# Design review: an antibody Fv against a DUF2513 domain-containing protein

The target is a DUF2513 domain-containing protein from Nitrososphaerota.

Target sequence: MVLPLKNIIYEKINNAKHTTDKDLLKILIKEKIDVSQKDINKVLLHLEIMNLISVRWDGKDKKRIEISNKEHEKSNAMW

Starting Fv, numbered sequentially along each chain: VH: QVQLVQSGAEVKKPGASVKVSCKAFGYTFTRRVIHWVRQAPGQGLEWVGWIFPKRNAANYAQKFQGRVTMTRDTSISTAYMELSRLRSDDTAVYYCARLNPRGNAIDIWGQGTMVTVSS VL: DIQMTQSPSSVSASVGDRVTIACRASESIGINLNWYQQRPGKAPQLLIYAASTLHSGVPSRFSGSGSGTDFTLTINSLQPEDFATYYCQQLTFDTSTFGGGTKLEIK

Structure prediction before any mutation:
Amino acid sequence: MVLPLKNIIYEKINNAKHTTDKDLLKILIKEKIDVSQKDINKVLLHLEIMNLISVRWDGKDKKRIEISNKEHEKSNAMW
Amino acid sequence: QVQLVQSGAEVKKPGASVKVSCKAFGYTFTRRVIHWVRQAPGQGLEWVGWIFPKRNAANYAQKFQGRVTMTRDTSISTAYMELSRLRSDDTAVYYCARLNPRGNAIDIWGQGTMVTVSS
Amino acid sequence: DIQMTQSPSSVSASVGDRVTIACRASESIGINLNWYQQRPGKAPQLLIYAASTLHSGVPSRFSGSGSGTDFTLTINSLQPEDFATYYCQQLTFDTSTFGGGTKLEIK
């Protein structure tokens, strides 16, 4: 059974607690998941909109990502 | 309290453009998505698109691709929807609406802006 | 695009009645289904989100159920202020679609 890309990315962020968009790409390529940086960035945008992650810029081309402790409730229908 | 206040009614001719504004009050404008939804007279609700002001990112319904542009000015907490190459079937009330914090529903609506397209 | 089909398009009912409105999605949307009420001349208002969760301040006579493709809004003991048009909405993080609406009229 294949999980949606959003769920895969959220799981990686949750396990790491802190990561970057570039590190996420490296991890997913290593796991042979067919994904672009653009695909990852779209998922990160949606996770940020849902208040599941925090994203801040670290320079021009790097995003720092961490899991959000707020509004992380099982009842939310993200999945 | 929390409120979305839209610009006034517009009357336009076919082929023109219209730009509707939506000013946010009582919350942090950049943190919440703004949806745009329209309603032709006597008809149902039709989704136009959304904008996330923090990132200036937008997504549009396929029907409006190439004719709609959603923008914002974060300094005045205002979102905009511009619809170009207007035609008579674009006559509708246009609503801006705020996505709730969980990102799964619209919780606050503006009062609506009537746009009338007639020759 | 995901299509949302509401039925019936209109219903006549009396104060105190129980009314059920249906909404069907063209493909599975999980529980990503919202219900809105629109009174004449007014903007819509959120009633229910995530298929069954009542929005803050919504009376308990409203309930929602369903998952996947088939969803139901139920109004128990209809009140005079409930005569309005009701819309379902699928809302994922990419796109959204509304149902055609169900007009609830006083008999």

All structures and binding outcomes here are computer predictions, not measurements.

## Light-chain N32->D

With light-chain N32->D in place, predicted binding stays about level. Neither side chain at this CDR-L1 position makes steady contact with the target, so the added charge has no evident partner. The starting design remains the reference, the best design so far.

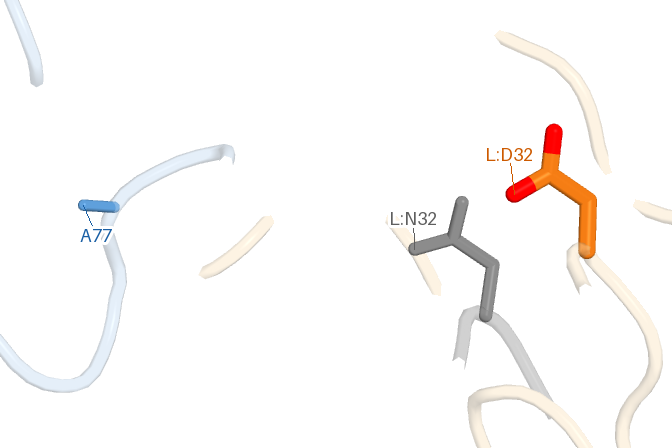
Light-chain N32->D with target A77, showing the old side chain in gray, the new one in orange and the target in blue. The close-ups each come from a single predicted structure, whose polar contacts are dashed; a bond that most other predictions lack is treated as absent in the text.

## Heavy-chain F52->L

If the binder takes on heavy-chain F52->L, its engagement with the target will likely be severely impaired. In CDR-H2, F52 rests against target helix residues L45, E48 and I49. With leucine, the complex cannot be modelled reliably, which suggests that a smaller hydrophobic group cannot replace the broad ring.

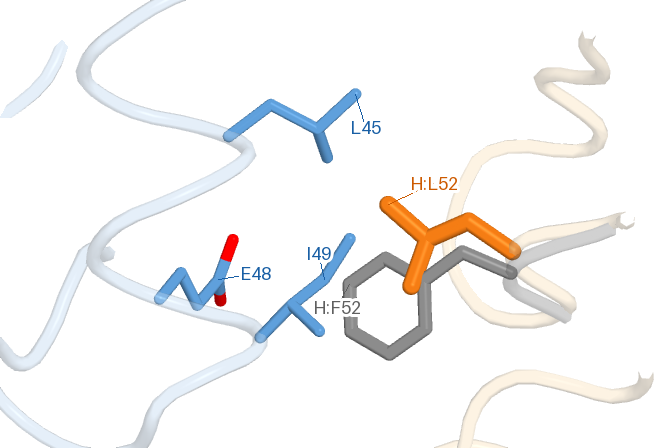
Heavy-chain F52->L, laid onto the reference pose, with target L45, E48 and I49.

## Light-chain I31->Y

For light-chain I31->Y, modelled binding stays about where it was. This CDR-L1 residue has no lasting target contact before or after, despite the larger side chain. The mutation is not kept.

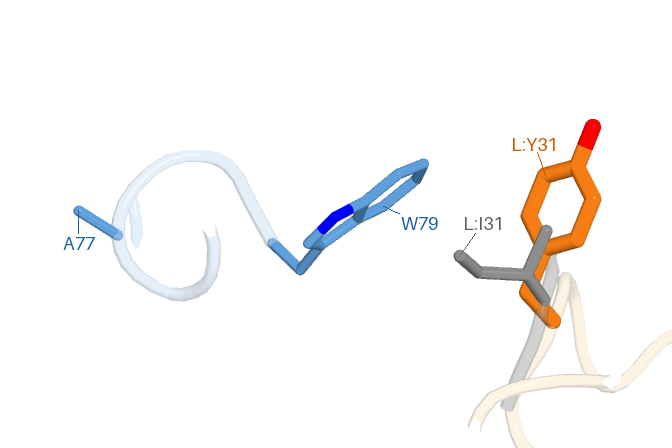
Light-chain I31->Y with target A77 and W79.

## Heavy-chain F52->N/R102->Q

The heavy-chain F52->N/R102->Q candidate shows far poorer predicted binding and has no dependable pose. In the reference, CDR-H3 R102 only grazes target M50, S75 and N76, whereas F52 covers target L45, E48 and I49. Trading that ring for a small polar amide is the likelier cause, though the mutations are not separated.

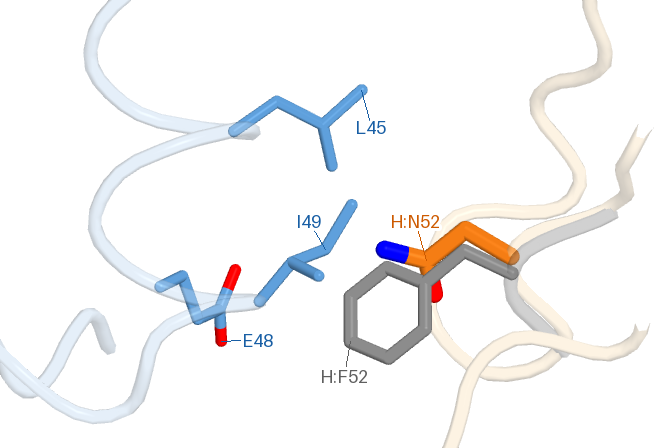
Heavy-chain F52->N, laid onto the reference pose, with target L45, E48 and I49.

## Heavy-chain L99->F

The heavy-chain L99->F candidate's affinity is estimated to be higher than that of the reference. In CDR-H3, leucine scarcely reaches target I49, while phenylalanine packs against both I49 and M50, probably filling space over this hydrophobic patch.

The pose shifts, bringing heavy-chain A57 onto target L45 and heavy-chain P101 onto target M50. The P101 backbone loses its hydrogen bond to target N51, and light-chain D94 loses its salt bridge to target K42. This candidate becomes the reference.

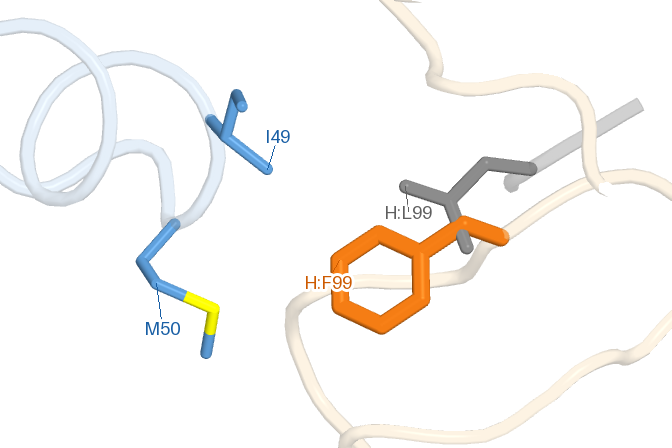
Heavy-chain L99->F with target I49 and M50.

## Heavy-chain F52->Y/R102->Y

Versus the reference, the heavy-chain F52->Y/R102->Y candidate is probably the stronger binder. Y52 keeps the ring against target L45, E48 and I49 and adds a hydrogen bond to E48. Where R102 leans only on target W79, Y102 packs against target N51 and W79 and hydrogen-bonds to N51 and the E73 backbone. Heavy-chain R55 also gains contact with target W57.

Tyrosine seems to suit both sites by combining packing with hydrogen bonding, but neither mutation can take the credit alone. Both are carried forward.

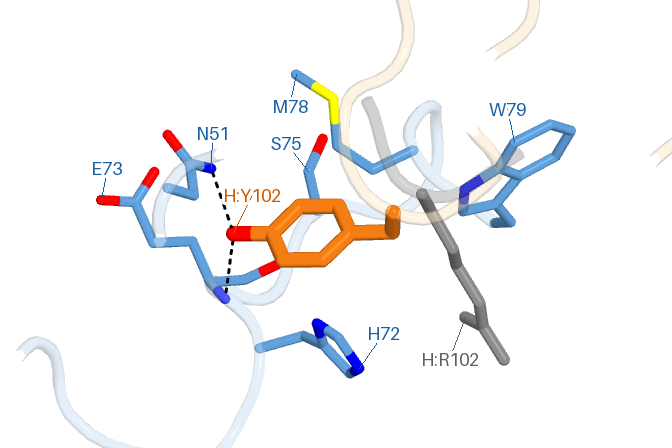
Heavy-chain R102->Y with target N51, H72, E73, S75, M78 and W79.

## Heavy-chain R31->D/I106->L

With heavy-chain R31->D/I106->L in place, computed binding holds roughly level. In CDR-H1, D31 gives up arginine's salt bridge to target E73, while position 106 has no steady contact either way. Heavy-chain K54 also lets go of target E48, and heavy-chain Y102 of target W79. The contacts do not explain why these losses are tolerated. The reference is unchanged.

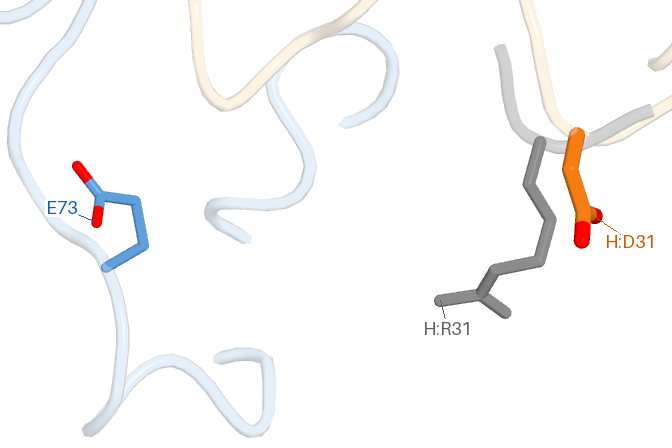
Heavy-chain R31->D with target E73.

## Heavy-chain Y52->A

If the binder takes on heavy-chain Y52->A, its engagement will likely be greatly weakened. Alanine removes both the ring covering target L45, E48 and I49 and the hydroxyl available to E48, and no reliable pose emerges. Together with the leucine and asparagine candidates, this points to a need for an aromatic side chain.

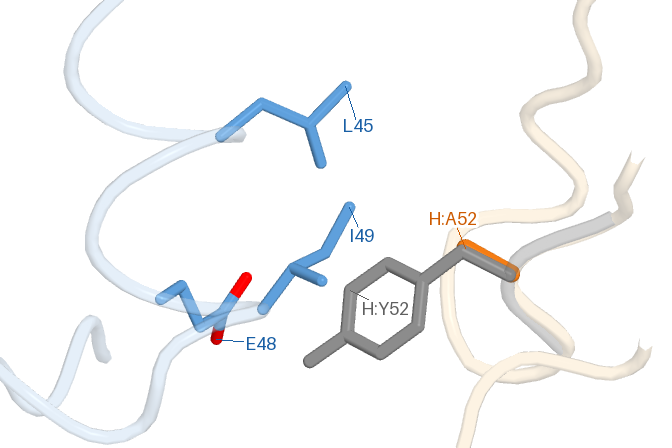
Heavy-chain Y52->A, laid onto the reference pose, with target L45, E48 and I49.

## Heavy-chain R55->S/R98->Q and light-chain Y49->T

When it comes to heavy-chain R55->S/R98->Q with light-chain Y49->T, predicted binding gets worse. In CDR-H2, R55 lies against target L45 and W57, forms a salt bridge with E48 and hydrogen-bonds to the V55 backbone. Serine merely brushes L45. Heavy-chain Q98 loses a marginal contact with target M78, and light-chain T49, in the framework, loses the packing against target W79.

The pose shifts, and heavy-chain K54 takes over the bond to target V55, but further contacts with target E73 and W79 disappear. Losing R55 is a plausible cause, though not an isolated one.

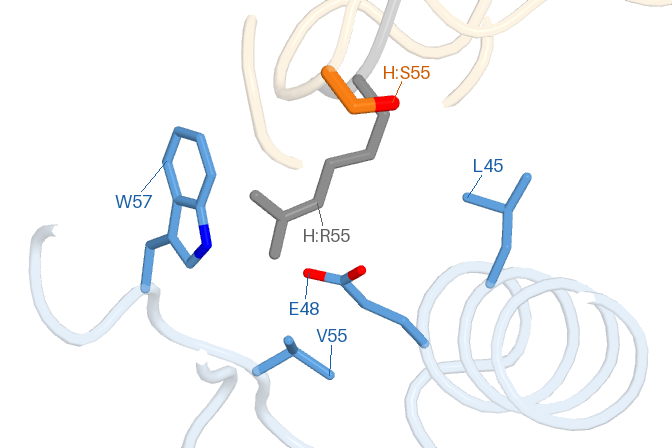
Heavy-chain R55->S with target L45, E48, V55 and W57.

## Heavy-chain N100->I

The heavy-chain N100->I candidate shows poorer modelled binding. N100 sits against target W79, while isoleucine finds no stable contact. As the pose moves, heavy-chain R31 loses its salt bridge to target E73, and heavy-chain Y102 loses its hydrogen bond to target N51 and its contact with W79. The branched side chain may disturb the shape of CDR-H3.

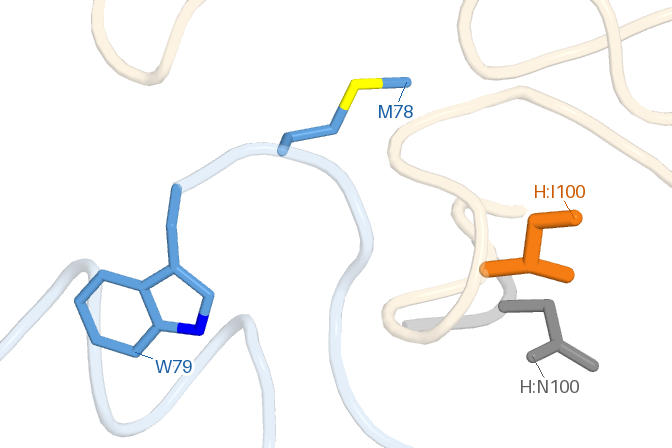
Heavy-chain N100->I with target M78 and W79.

## Heavy-chain R31->D/I106->L and light-chain T95->S

With heavy-chain R31->D/I106->L and light-chain T95->S, affinity is estimated to be higher than that of the reference. None of the new residues contacts the target steadily, and the R31 salt bridge to target E73 is gone. In a shifted pose, light-chain F93 packs against target K42 and light-chain D94 regains its salt bridge there. Heavy-chain K54 releases target E48, and heavy-chain N100 releases target W79.

The heavy-chain pair alone is about neutral, so T95->S appears to make the difference in this background, perhaps by letting its CDR-L3 neighbours settle against target K42. All three mutations enter the reference.

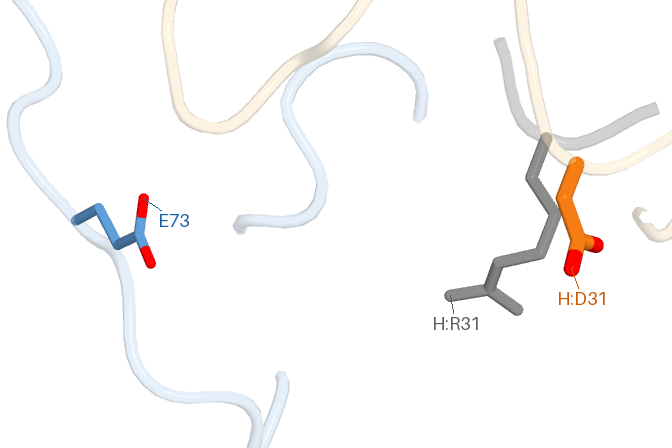
Heavy-chain R31->D with target E73.

## Heavy-chain V33->P/Y102->P and light-chain D94->E

Versus the reference, the candidate with heavy-chain V33->P/Y102->P and light-chain D94->E is probably the weaker binder. P33 preserves valine's contact with target I49. Y102, which in this reference hydrogen-bonds to target N51 and packs against N51 and H72, gives way to a proline that only skims target N51 and E73. Light-chain E94 loses the salt bridge to target K42 despite keeping the charge. Either loss could matter, and a restored bridge between heavy-chain K54 and target E48 does not compensate.

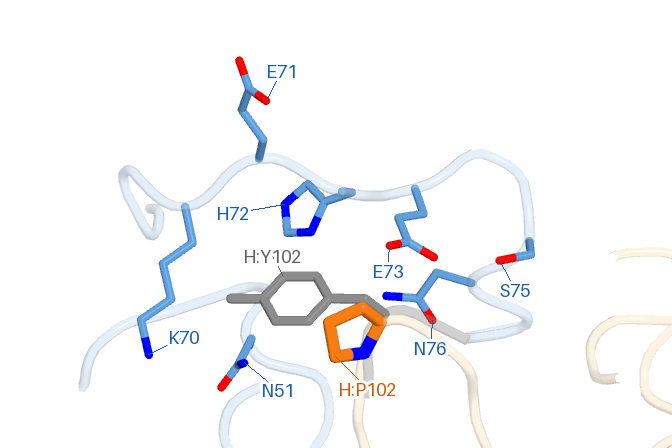
Heavy-chain Y102->P with target N51, K70, E71, H72, E73, S75 and N76.

## Heavy-chain F99->L

With heavy-chain F99->L in place, predicted binding falls. Packing against target I49 and M50 shrinks to a glancing contact with I49. Heavy-chain A57 and P101 lose their packing too, although the P101 backbone recovers its hydrogen bond to target N51. The reversal supports the idea that hydrophobic coverage here is worth more than that bond, and F99 stays.

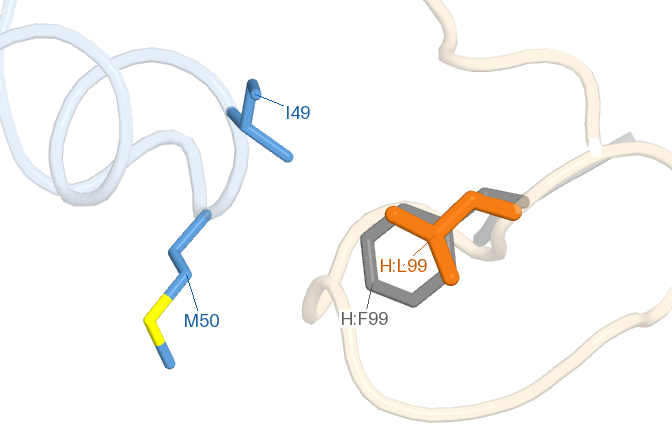
Heavy-chain F99->L with target I49 and M50.

## Heavy-chain W50->Q/Y102->R/G103->E

If the binder takes on heavy-chain W50->Q/Y102->R/G103->E, its engagement will likely be badly impaired. The mutations remove the W50 ring from target I49 and the Y102 ring from target N51 and H72, and put a charge on a loop position that had no steady contact. Lost aromatic packing may contribute, but without a trustworthy pose the causes cannot be separated.

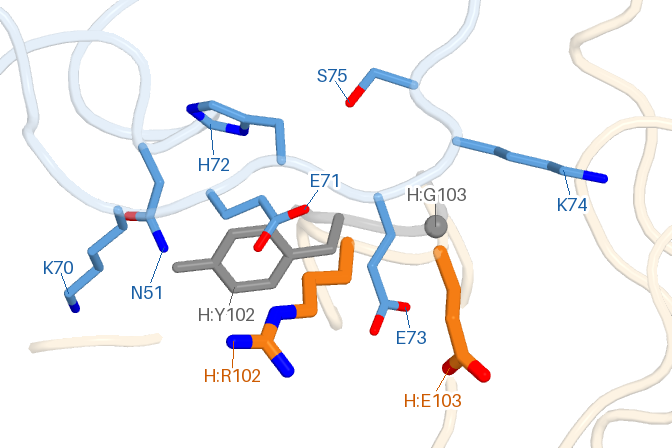
Heavy-chain Y102->R/G103->E, laid onto the reference pose, with target N51 and K70 through S75.

## Heavy-chain A57->V/P101->E/Y102->Q

For heavy-chain A57->V/P101->E/Y102->Q, computed binding gets worse. V57 still meets target L45, and E101 still meets target M50 and N51. Q102, however, keeps none of tyrosine's contacts with target N51 and H72. That is the clearest loss, although replacing a rigid proline with a charge beside target M50 could also be costly.

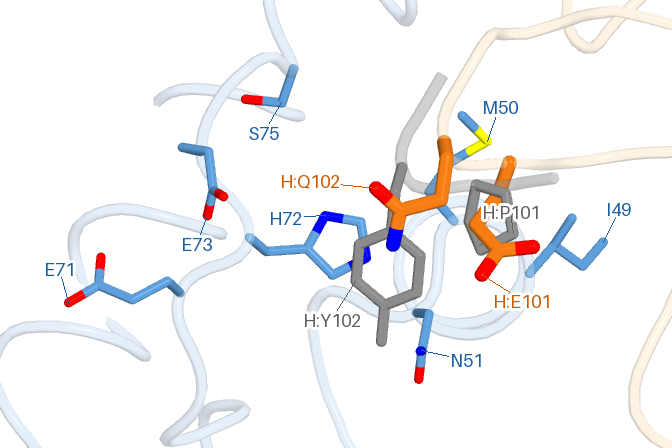
Heavy-chain P101->E/Y102->Q with target I49, M50, N51, E71, H72, E73 and S75.

## Heavy-chain W50->M

The heavy-chain W50->M candidate shows poorer predicted binding. Tryptophan in CDR-H2 presses against target I49, which methionine hardly reaches. The pose shifts, giving heavy-chain D31 a salt bridge to target K70 while breaking that of light-chain D94 to target K42. A flexible hydrophobic chain seems a poor substitute for the large, flat indole.

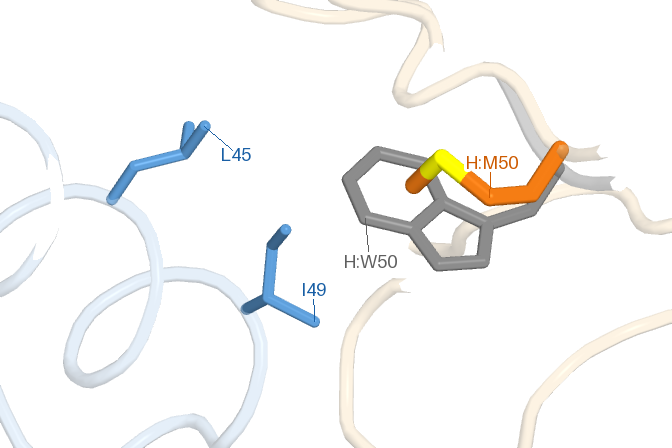
Heavy-chain W50->M with target L45 and I49.

## Heavy-chain R55->L and light-chain N32->H

With heavy-chain R55->L and light-chain N32->H, affinity is estimated to be far lower than that of the reference. Leucine only grazes target L45 and E48, giving up arginine's salt bridge, backbone hydrogen bond and packing. Light-chain residue 32 moves from target M78 to A77.

Heavy-chain Y52 and K54 pick up polar contacts around target E48, but heavy-chain A57, F99 and Y102 each lose an interaction. As with serine, removing R55 is the likely problem, though the light-chain mutation may share the blame.

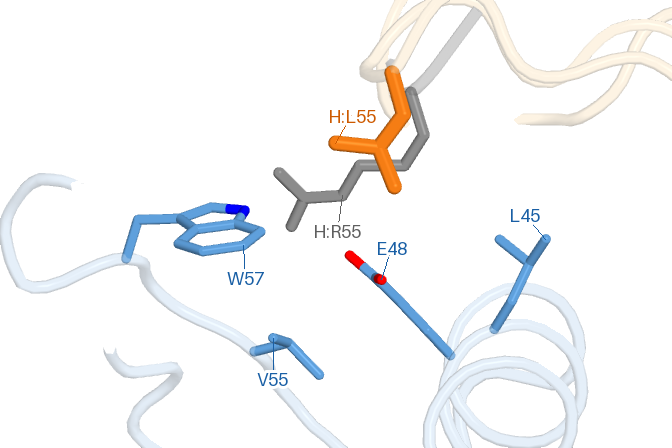
Heavy-chain R55->L with target L45, E48, V55 and W57.

## Light-chain Y49->N

Versus the reference, the light-chain Y49->N candidate is probably about as good a binder. This framework tyrosine has no steady target contact in the current pose, and asparagine only brushes target M78, so little changes. The mutation is not kept.

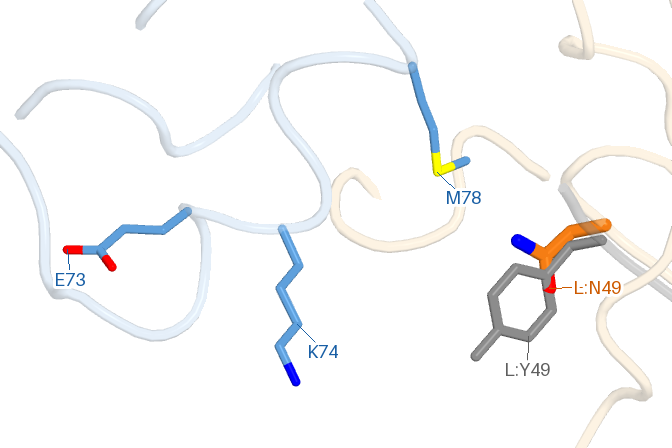
Light-chain Y49->N with target E73, K74 and M78.

## Heavy-chain R31->D/F52->Y/L99->F/R102->Y/I106->L and light-chain T95->S

The best design overall carries these six mutations. It is predicted to bind far better than the starting Fv, and its interface is modelled with confidence.

Final sequence: VH: QVQLVQSGAEVKKPGASVKVSCKAFGYTFTDRVIHWVRQAPGQGLEWVGWIYPKRNAANYAQKFQGRVTMTRDTSISTAYMELSRLRSDDTAVYYCARFNPYGNALDIWGQGTMVTVSS VL: DIQMTQSPSSVSASVGDRVTIACRASESIGINLNWYQQRPGKAPQLLIYAASTLHSGVPSRFSGSGSGTDFTLTINSLQPEDFATYYCQQLTFDSSTFGGGTKLEIK

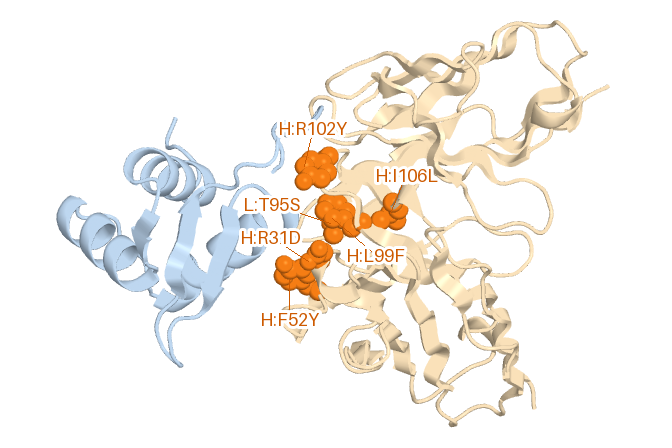
The final complex, with the target in pale blue, the binder in pale orange and the side chains that differ from the start as orange spheres.

## What the target wants from a binder

The predictions favor aromatic coverage of the target helix from L45 to M50. That means tyrosine or phenylalanine at heavy-chain 52 over target L45, E48 and I49, tryptophan at heavy-chain 50 against target I49, and phenylalanine at heavy-chain 99 across target I49 and M50. Heavy-chain V33, A57 and P101 complete this packing.

Around that core, they favor side chains that both pack and make polar contacts: heavy-chain R55 at target L45, E48, V55 and W57, and heavy-chain Y102 at target N51 and H72. The evidence for both comes from combined mutations. Light-chain F93 covers target K42, H46 and I49, and light-chain D94 pairs with K42, apparently helped by serine at light-chain 95.

The predictions argue against shrinking the core rings, even to leucine or methionine, against replacing heavy-chain R55 or Y102, and against isoleucine at heavy-chain 100. The single mutations tried at light-chain 31, 32 and 49 offer no clear predicted gain.